# Editing a nanobody against a HicA family toxin

The surface this nanobody covered was one face of a helix, the edge of a neighbouring β-sheet and the loops around them. It belonged to a HicA family addiction module toxin from unclassified Candidatus Rokubacteria. All structures and outcomes here were computed, and none was measured at the bench.

Target sequence: MTPRVPALKPQKVIRTFQNAGYILDHIEGSHYFFTHLRNPAIHFSVPHHSGEMKRSTLAKILKRAKLTLEEFLRHDP

Starting nanobody: EVQLVESGGGLVQPGGSLRLSCAASGRIDDRYVMAWFRQAPGQEREFVAGIALSRGYTLYADSVRGRFTNSRDNSKNTLYLQMNSLRAEDTAVYYCAAIDDELGVISNSPRLYDYWGQGTLVTVSS

In silico complex, binder last:
């Protein structure tokens, strides 16, 4: 956990993953499922619910995306 | 309602170039994602290139990276696909697709796109 992570709206998280080069595979319910065209073994979902995403939820998503928090934040729109 | 019309397909030699155009009519704003898909005989429709109009962000299928360039003419609602260094395996019907989605996220899944053109045939033969 880092104390410097800003409040995380799911819409911003989703657009940040797009900026980082992940592509949307499908949507199921409120979850956006991403993959990477060069690394198709990478797959994860981002929940798009009202309200802010918990930092622990983002940490789990980043682990599945094989992306560090620092790398993720560099693509923040 | 959005209508999409592709043009620019044709016969070209390996190593040659073509530029495809997708003219959009109707209400297109910056929330749209536009993409090119292609379908070769006996194959499923596959993602080629996409652009999220809000920021001009583009993604390319790995098989075309470095050879194809997606661009738009902001004043004319037209998406272009410049195809260089063409190969026989690029032979396919090329489709333009669009979706108006709240987040404007590029997808490689054809089923997420609401609007489709009729396709333009590209043949690369030796």
């Amino acid at each position: 956990m880092t104390p410097r992570v800003p409040a995380l709206k799911p819409q911003k998280v989703i657009r940040t993953f797009q900026n980082a080069g992940y592509i949307l595979d499908h949507i199921e319910g409120s979850h956006y499922f991403f993959t990477h065209l060069r690394n198709p073994a990478i797959h994860f979902s981002v929940p798009h619910h009202s309200g802010e995403m918990k930092r622990s939820t983002l940490a789990k998503i980043l682990k599945r995306a094989k992306l560090t928090l620092e790398e993720f934040l560099r693509h923040d729109p | 309602e959005v209508q999409l019309v592709e043009s620019g397909g044709g016969l070209v030699q390996p190593g040659g170039s073509l530029r495809l155009s997708c003219a959009a009519s109707g209400r297109i704003d910056d929330r749209y994602v536009m993409a090119w898909f292609r379908q070769a005989p006996g194959q499923e429709r596959e993602f080629v290139a996409g652009i999220a109009l809000s920021r001009g962000y583009t993604l390319y299928a790995d098989s075309v990276r470095g050879r194809f360039t997606n661009s738009r003419d902001n004043s004319k609602n037209t998406l272009y696909l410049q195809m260089n260094s063409l190969r026989a395996e690029d032979t396919a019907v090329y489709y333009c697709a669009a979706i108006d989605d709240e987040l404007g996220v590029i997808s490689n899944s054809p089923r997420l796109y609401d609007y489709w053109g009729q396709g333009t045939l590209v043949t690369v033969s030796s």

Numbering is sequential along each chain, with no antibody scheme applied. At the start, the binder's CDR3 ran along the target strand containing I23 and L24, while CDR2 met the target helix at Q18 and N19. Each step edited the current lead, meaning the best nanobody so far.

## Step 1: Y57K/S107T

Y57 in CDR2 rested against target Q18 and N19 and hydrogen-bonded to the Q18 backbone. S107 in CDR3 touched target L24 and bonded to its backbone. Computed binding went down sharply, and the variant could not be placed reliably. Losing the aromatic ring or adding a branch beside the strand might have been responsible.

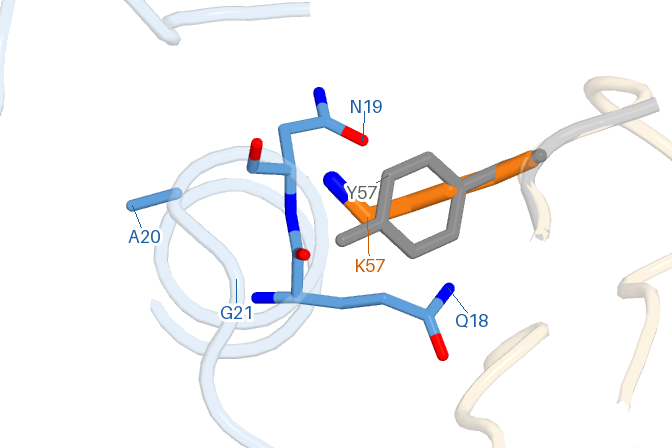
Y57K overlaid on the earlier pose, with the old side chain gray, the new one orange and target Q18, N19, A20 and G21 blue. Throughout, dashed lines are the polar contacts of just the one model drawn; the text follows the consensus of the predictions, so the two can differ.

## Step 2: A52S/V105L

A52 in CDR2 only grazed target Q18, while V105 in CDR3 sat against target L24 and F34. This was a better predicted binder and became the current lead.

S52 made no lasting contact, but L105 reached target I14, Q18, L24 and Y32. Binder R55 also gained hydrogen bonds to target N19 and the R15 backbone, and binder L59 met target Q18. The longer leucine plausibly filled the space between helix and sheet better, although its effect was not separated from the serine's.

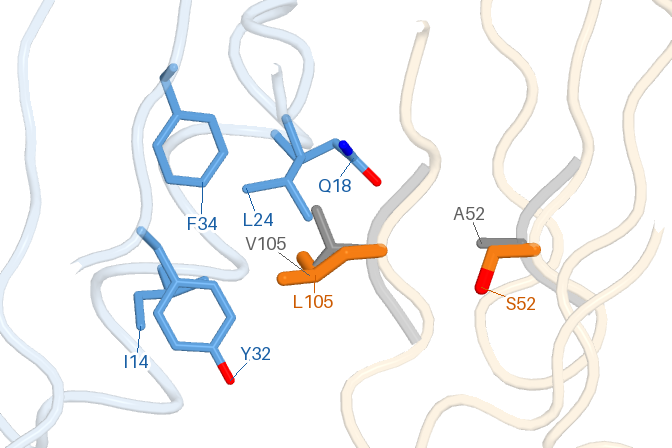
V105L and A52S with target I14, Q18, L24, Y32 and F34.

## Step 3: Y57T/G104A

Y57 still lay on target Q18 and N19, and G104 in CDR3 brushed Q18. The result was a far poorer predicted binder with no dependable placement. Threonine may have covered less of the helix, or alanine may have restricted a loop shape available to glycine.

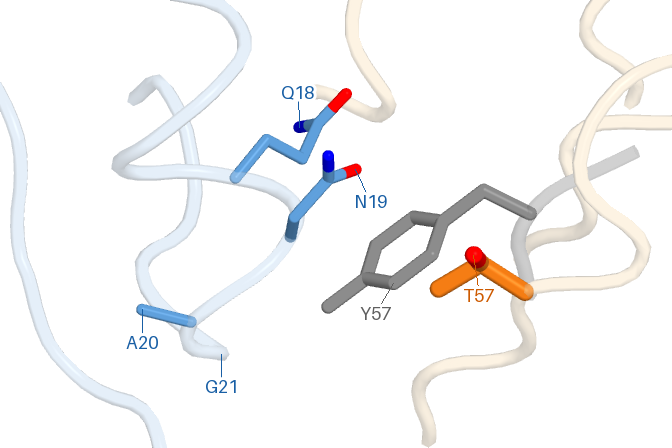
Y57T beside target Q18 and N19.

## Step 4: R55D/I106L/S107L

R55 in CDR2 hydrogen-bonded to target R15, Q18 and N19. In CDR3, the I106 backbone bonded to target Q18 and L24, and S107 also held L24. Computed binding fell steeply, leaving the new contacts unknown. Leucine cannot replace serine's side-chain hydrogen bond, but the charge reversal and the reshaping of position 106 were also possible causes.

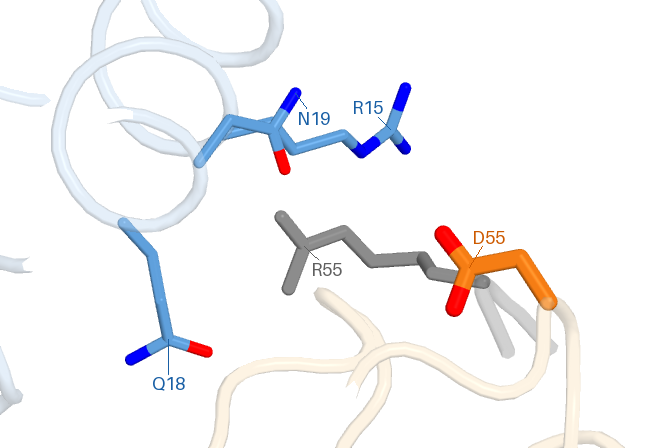
R55D on the earlier pose, near target R15, Q18 and N19.

## Step 5: Y57H/N108W

Y57 contacted the target helix, while N108 in CDR3 lay against target I23 and L37 and paired backbone to backbone with L24. The variant was a much poorer predicted binder, and its orientation was uncertain. Tryptophan may have been too bulky to preserve that pairing.

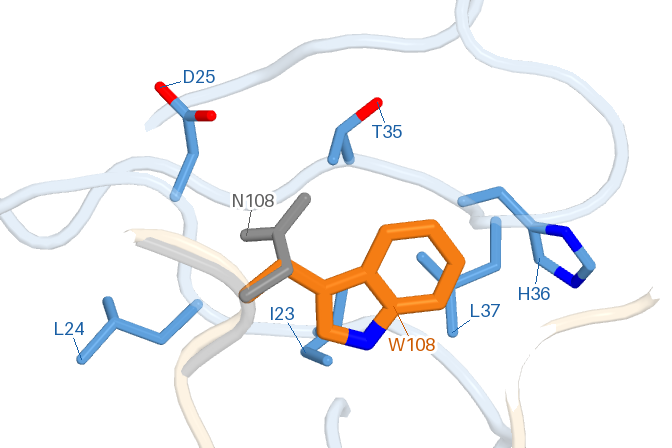
N108W on the earlier pose, near target I23, L24 and L37.

## Step 6: R55Y/G104R/L105N

R55 bonded to the target helix, G104 skimmed target Q18, and L105 sat between helix and sheet. Replacing all three sent computed binding far down. No trustworthy complex emerged, though polar asparagine seems a poor match for the hydrophobic patch around target I14 and L24.

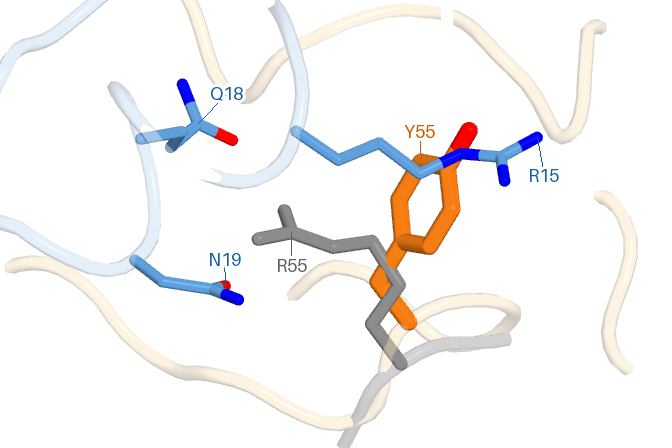
R55Y overlaid beside target R15, Q18 and N19.

## Step 7: Y57F/E102L

Y57 hydrogen-bonded to the target Q18 backbone, whereas E102 in CDR3 had no consistent partner. Computed binding dropped heavily, with no clear docking position. Phenylalanine lacks tyrosine's hydroxyl, but exchanging a charge for leucine could also have altered CDR3, so the cause stayed open.

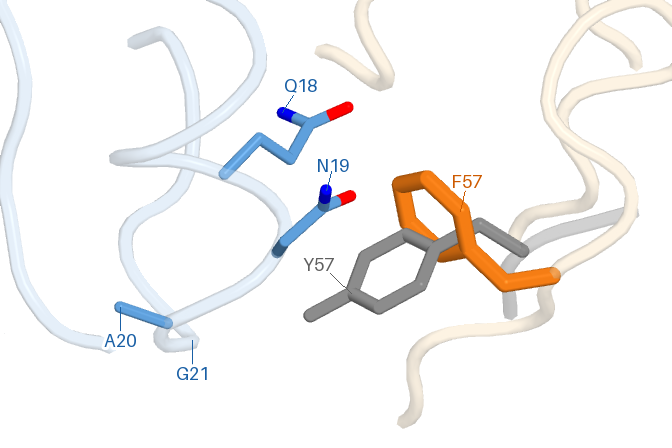
Y57F on the earlier pose, beside target Q18 and N19.

## Step 8: L59V/L105F/N108P

L59 in CDR2 touched target Q18 and I23, L105 occupied the hydrophobic patch, and N108 paired with target L24. These edits gave a far poorer predicted binder that lacked a settled pose. Proline has no backbone NH and may have disrupted the pairing, while phenylalanine may have crowded the patch.

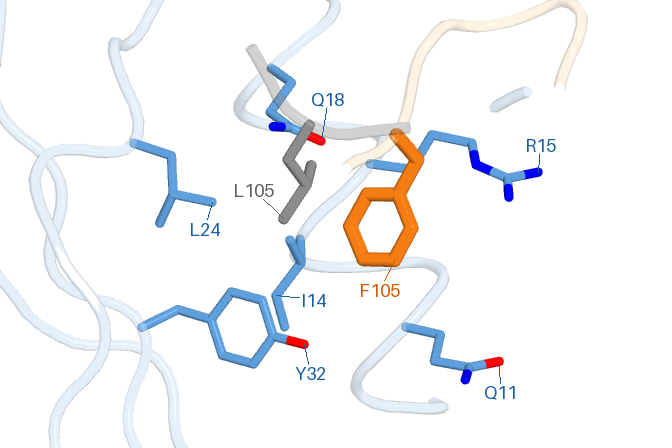
L105F among target I14, Q18, L24 and Y32.

## Step 9: Y57R/L103Q/S107D

L103 in CDR3 leaned on target Q11 and Y32, with Y57 on the helix and S107 on the strand. Computed binding went down a long way, and the interface was unresolved. Glutamine may have weakened hydrophobic packing, and charged aspartate cannot donate a hydrogen bond as serine's hydroxyl can.

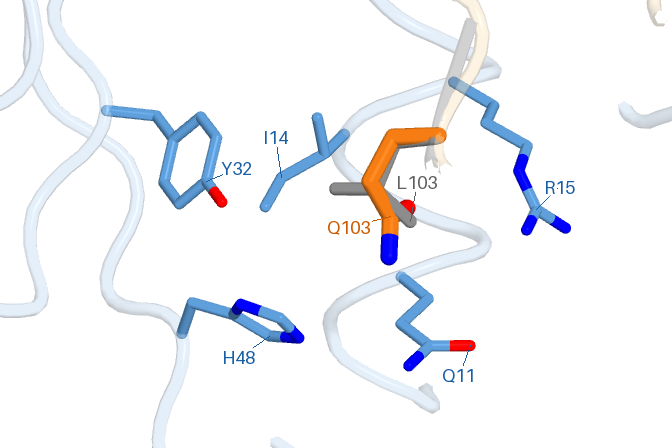
L103Q overlaid near target Q11, Y32 and H48.

## Step 10: L59V/S107Y

L59 covered target Q18 and I23, and S107 was tucked against target L24. The pair made a much poorer predicted binder with no reliable contacts to inspect. Valine shortens one side chain's reach, and tyrosine probably needed more room than the strand edge offered.

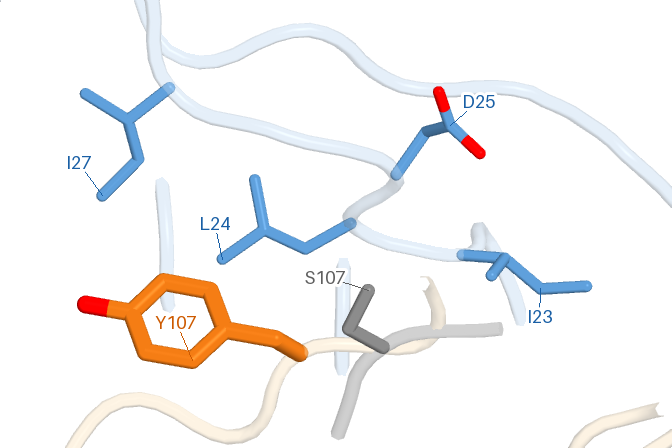
S107Y beside target I23, L24, D25 and I27.

## Step 11: R55F/L59H/S107R

R55 and S107 supplied hydrogen bonds to the target helix and strand, respectively, and L59 touched both. Computed binding fell greatly, and placement became uncertain. Lost side-chain bonds, a more polar neighbour for target I23 or arginine's bulk could each have contributed.

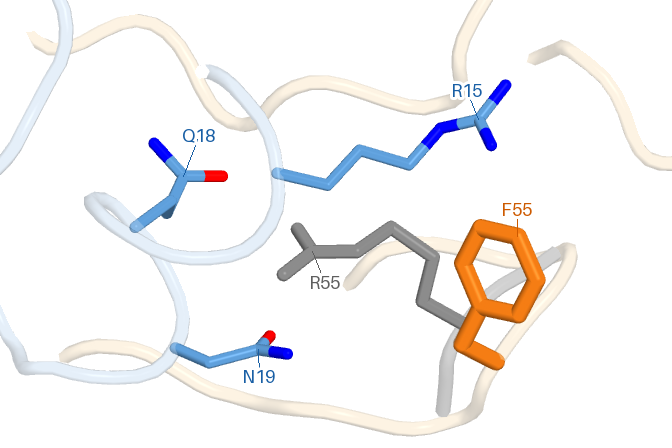
R55F on the earlier pose, facing target R15, Q18 and N19.

## Step 12: R55Y/S107T/N108T

R55 engaged the target helix, while S107 and N108 both bonded to the target L24 backbone. This combination was a far poorer predicted binder without a credible pose. Threonine keeps a hydroxyl at 107, so any harm there more likely came from its extra methyl group.

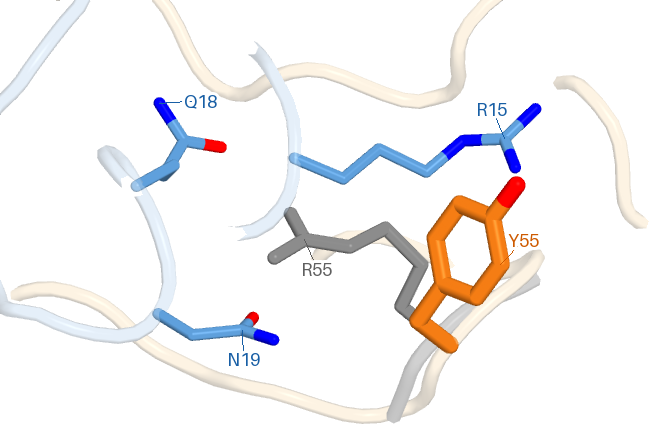
R55Y superimposed near target R15, Q18 and N19.

## Step 13: S107R/S109R/R111S

Within CDR3, S107 held target L24, S109 lightly touched target L24 and D25, and R111 just reached target H26. A large drop in computed binding followed. With no dependable structure, nothing supported a salt bridge to D25, and the new arginines may instead have crowded the strand.

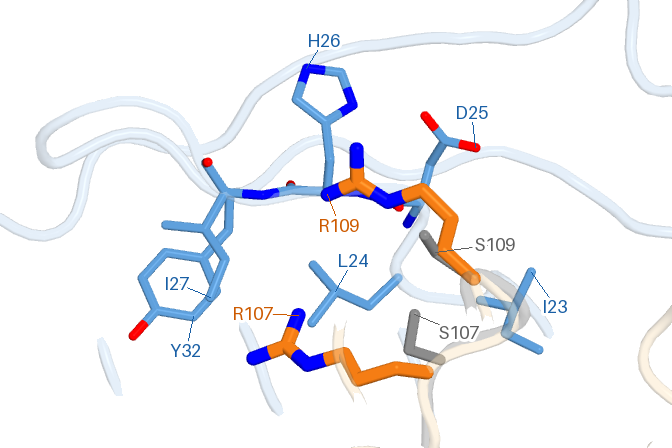
S107R and S109R overlaid near target L24, D25 and H26.

## Step 14: R55H/Y57T/N108L

R55 and Y57 both contacted target Q18 and N19, and N108 lay by target I23, L24 and L37. Computed binding went down markedly, leaving no clear arrangement. Leucine can make the same backbone bonds as asparagine, so its side-chain fit or the CDR2 edits may have been at fault.

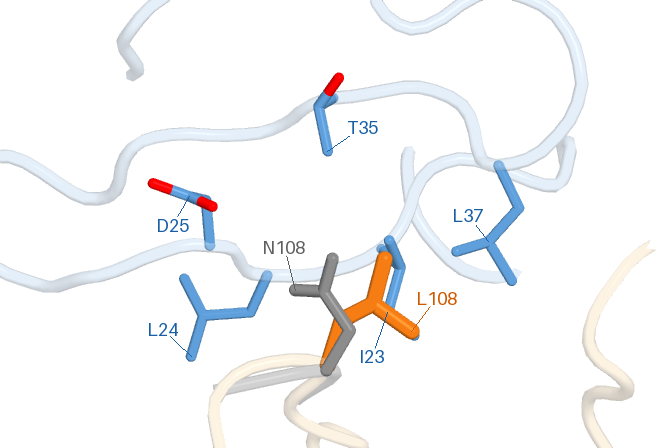
N108L on the earlier pose, near target I23, L24 and L37.

## Step 15: D30S/Y57V/D100R

Neither D30 in CDR1 nor D100 in CDR3 touched the target consistently, while Y57 had its packing and hydrogen bond at target Q18. Computed binding went up, and all three edits joined the current lead.

V57 only brushed target Q18 and N19, and S30 and R100 found no steady partners, so the contacts do not explain the gain. Changed charge or loop shape may have helped. The tyrosine was evidently dispensable in this background, which cautions against blaming the earlier losses on its removal alone.

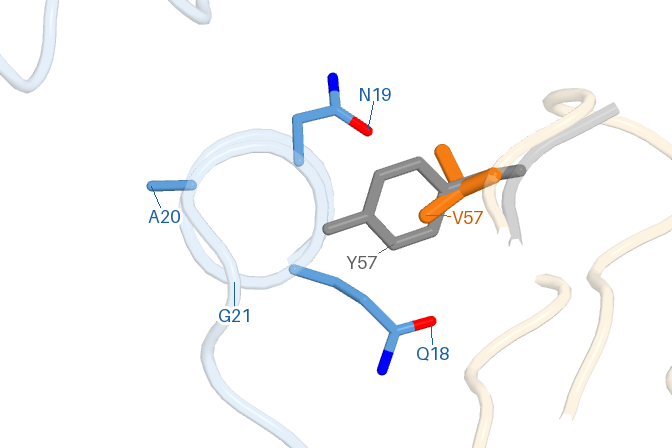
Y57V beside target Q18 and N19.

## Step 16: L105H/N108I

L105 nestled among target I14, Q18, L24 and Y32, and N108 touched target I23 while pairing with L24. The outcome was a much poorer predicted binder whose contacts could not be assigned. Histidine may have been too polar for the patch, or branched isoleucine awkward beside the strand.

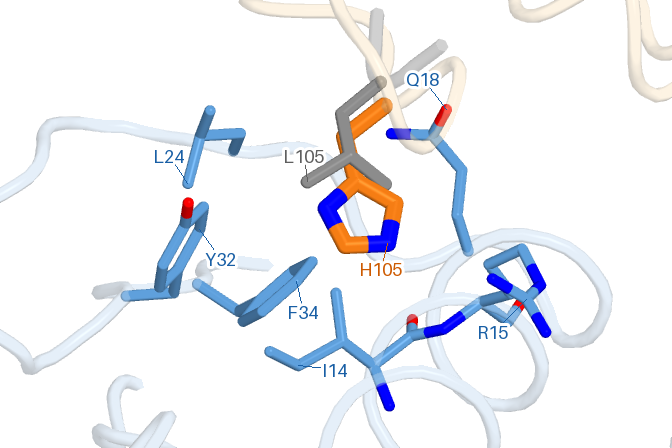
L105H overlaid among target I14, Q18, L24 and Y32.

## Step 17: S54G/R55D/E102S

S54 in CDR2 and E102 in CDR3 lacked stable target contacts. R55 lay against target R15 and hydrogen-bonded to its backbone and to target N19. The variant proved a better predicted binder and took over as the current lead.

D55 scarcely reached target N19, and G54 and S102 had no steady contacts. Elsewhere, binder V57 settled against target Q18 and the G104 backbone bonded to it, while binder L103 lost a contact with target I14. The loops may have shifted favourably, and aspartate may have suited the nearby positive charge of target R15. R55D was also part of step 4, which points suspicion there toward I106L/S107L, although the background differed.

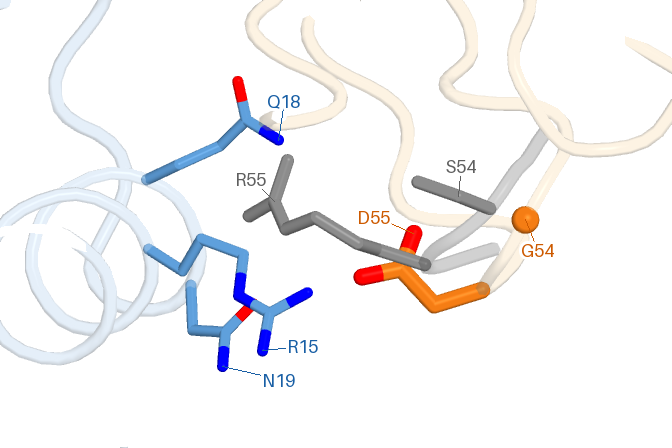
R55D and S54G near target R15, Q18 and N19.

## Step 18: S52R/S107L/L112N

S52 made glancing contact with target Q18, while S107 and L112 in CDR3 both rested on target L24. Computed binding went down severely, and no reliable pose remained. The edits may have stripped both a hydrogen bond and hydrophobic cover from L24, or arginine may have crowded the helix.

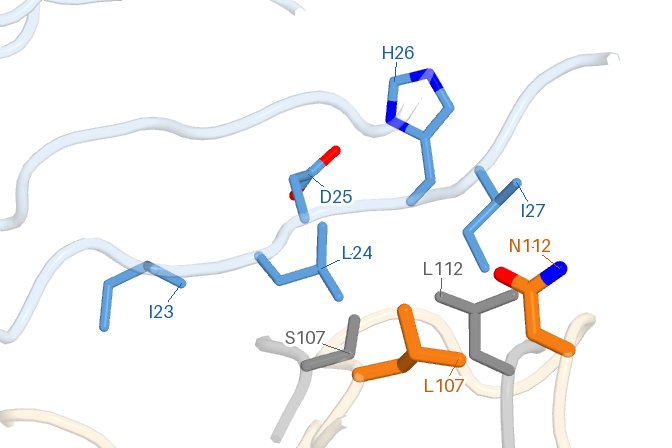
S107L and L112N overlaid near target I23, L24 and D25.

## The resulting design

The best design came from step 17 and carried D30S/A52S/S54G/R55D/Y57V/D100R/E102S/V105L. It was a far better predicted binder than the starting nanobody, though its interface was modelled with only moderate confidence.

Final sequence: EVQLVESGGGLVQPGGSLRLSCAASGRIDSRYVMAWFRQAPGQEREFVAGISLGDGVTLYADSVRGRFTNSRDNSKNTLYLQMNSLRAEDTAVYYCAAIRDSLGLISNSPRLYDYWGQGTLVTVSS

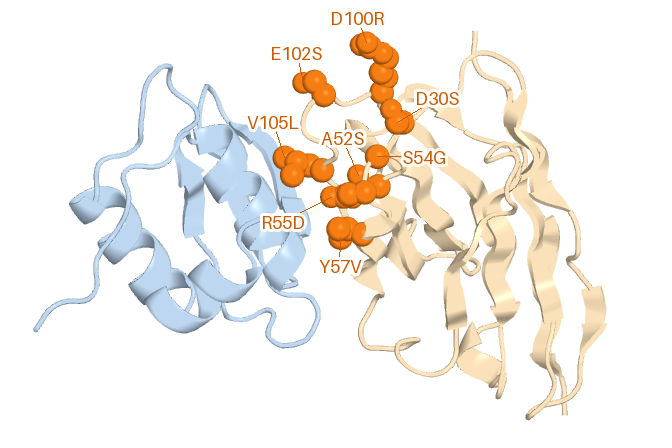
The whole final complex, with the target pale blue, the binder pale orange and side chains that differ from the start as orange spheres.

## What this target wants from a binder

The predictions favoured a CDR3 that paired with target L24 through the backbones of I106 and N108, with a small serine at 107 adding a hydrogen bond. Every variant that altered 107 or 108 was a far poorer predicted binder, although each carried other edits too. Bulk, branching or charge at 107, and proline or large hydrophobic residues at 108, therefore look best avoided.

Around that pairing, the favoured side chains were hydrophobic: leucine at 105 against target I14, L24 and Y32, leucines at 103 and 112 on either side, and binder L59 and framework F47 over target I23. Polar or aromatic replacements at 105 appeared only in losing variants. The backbones of binder G104 and I106 held target Q18.

CDR2 positions 55 and 57 needed no large side chain in the final background, where aspartate and valine served. Those edits arrived with changes outside the contact surface, so the predictions support them as combinations rather than individually.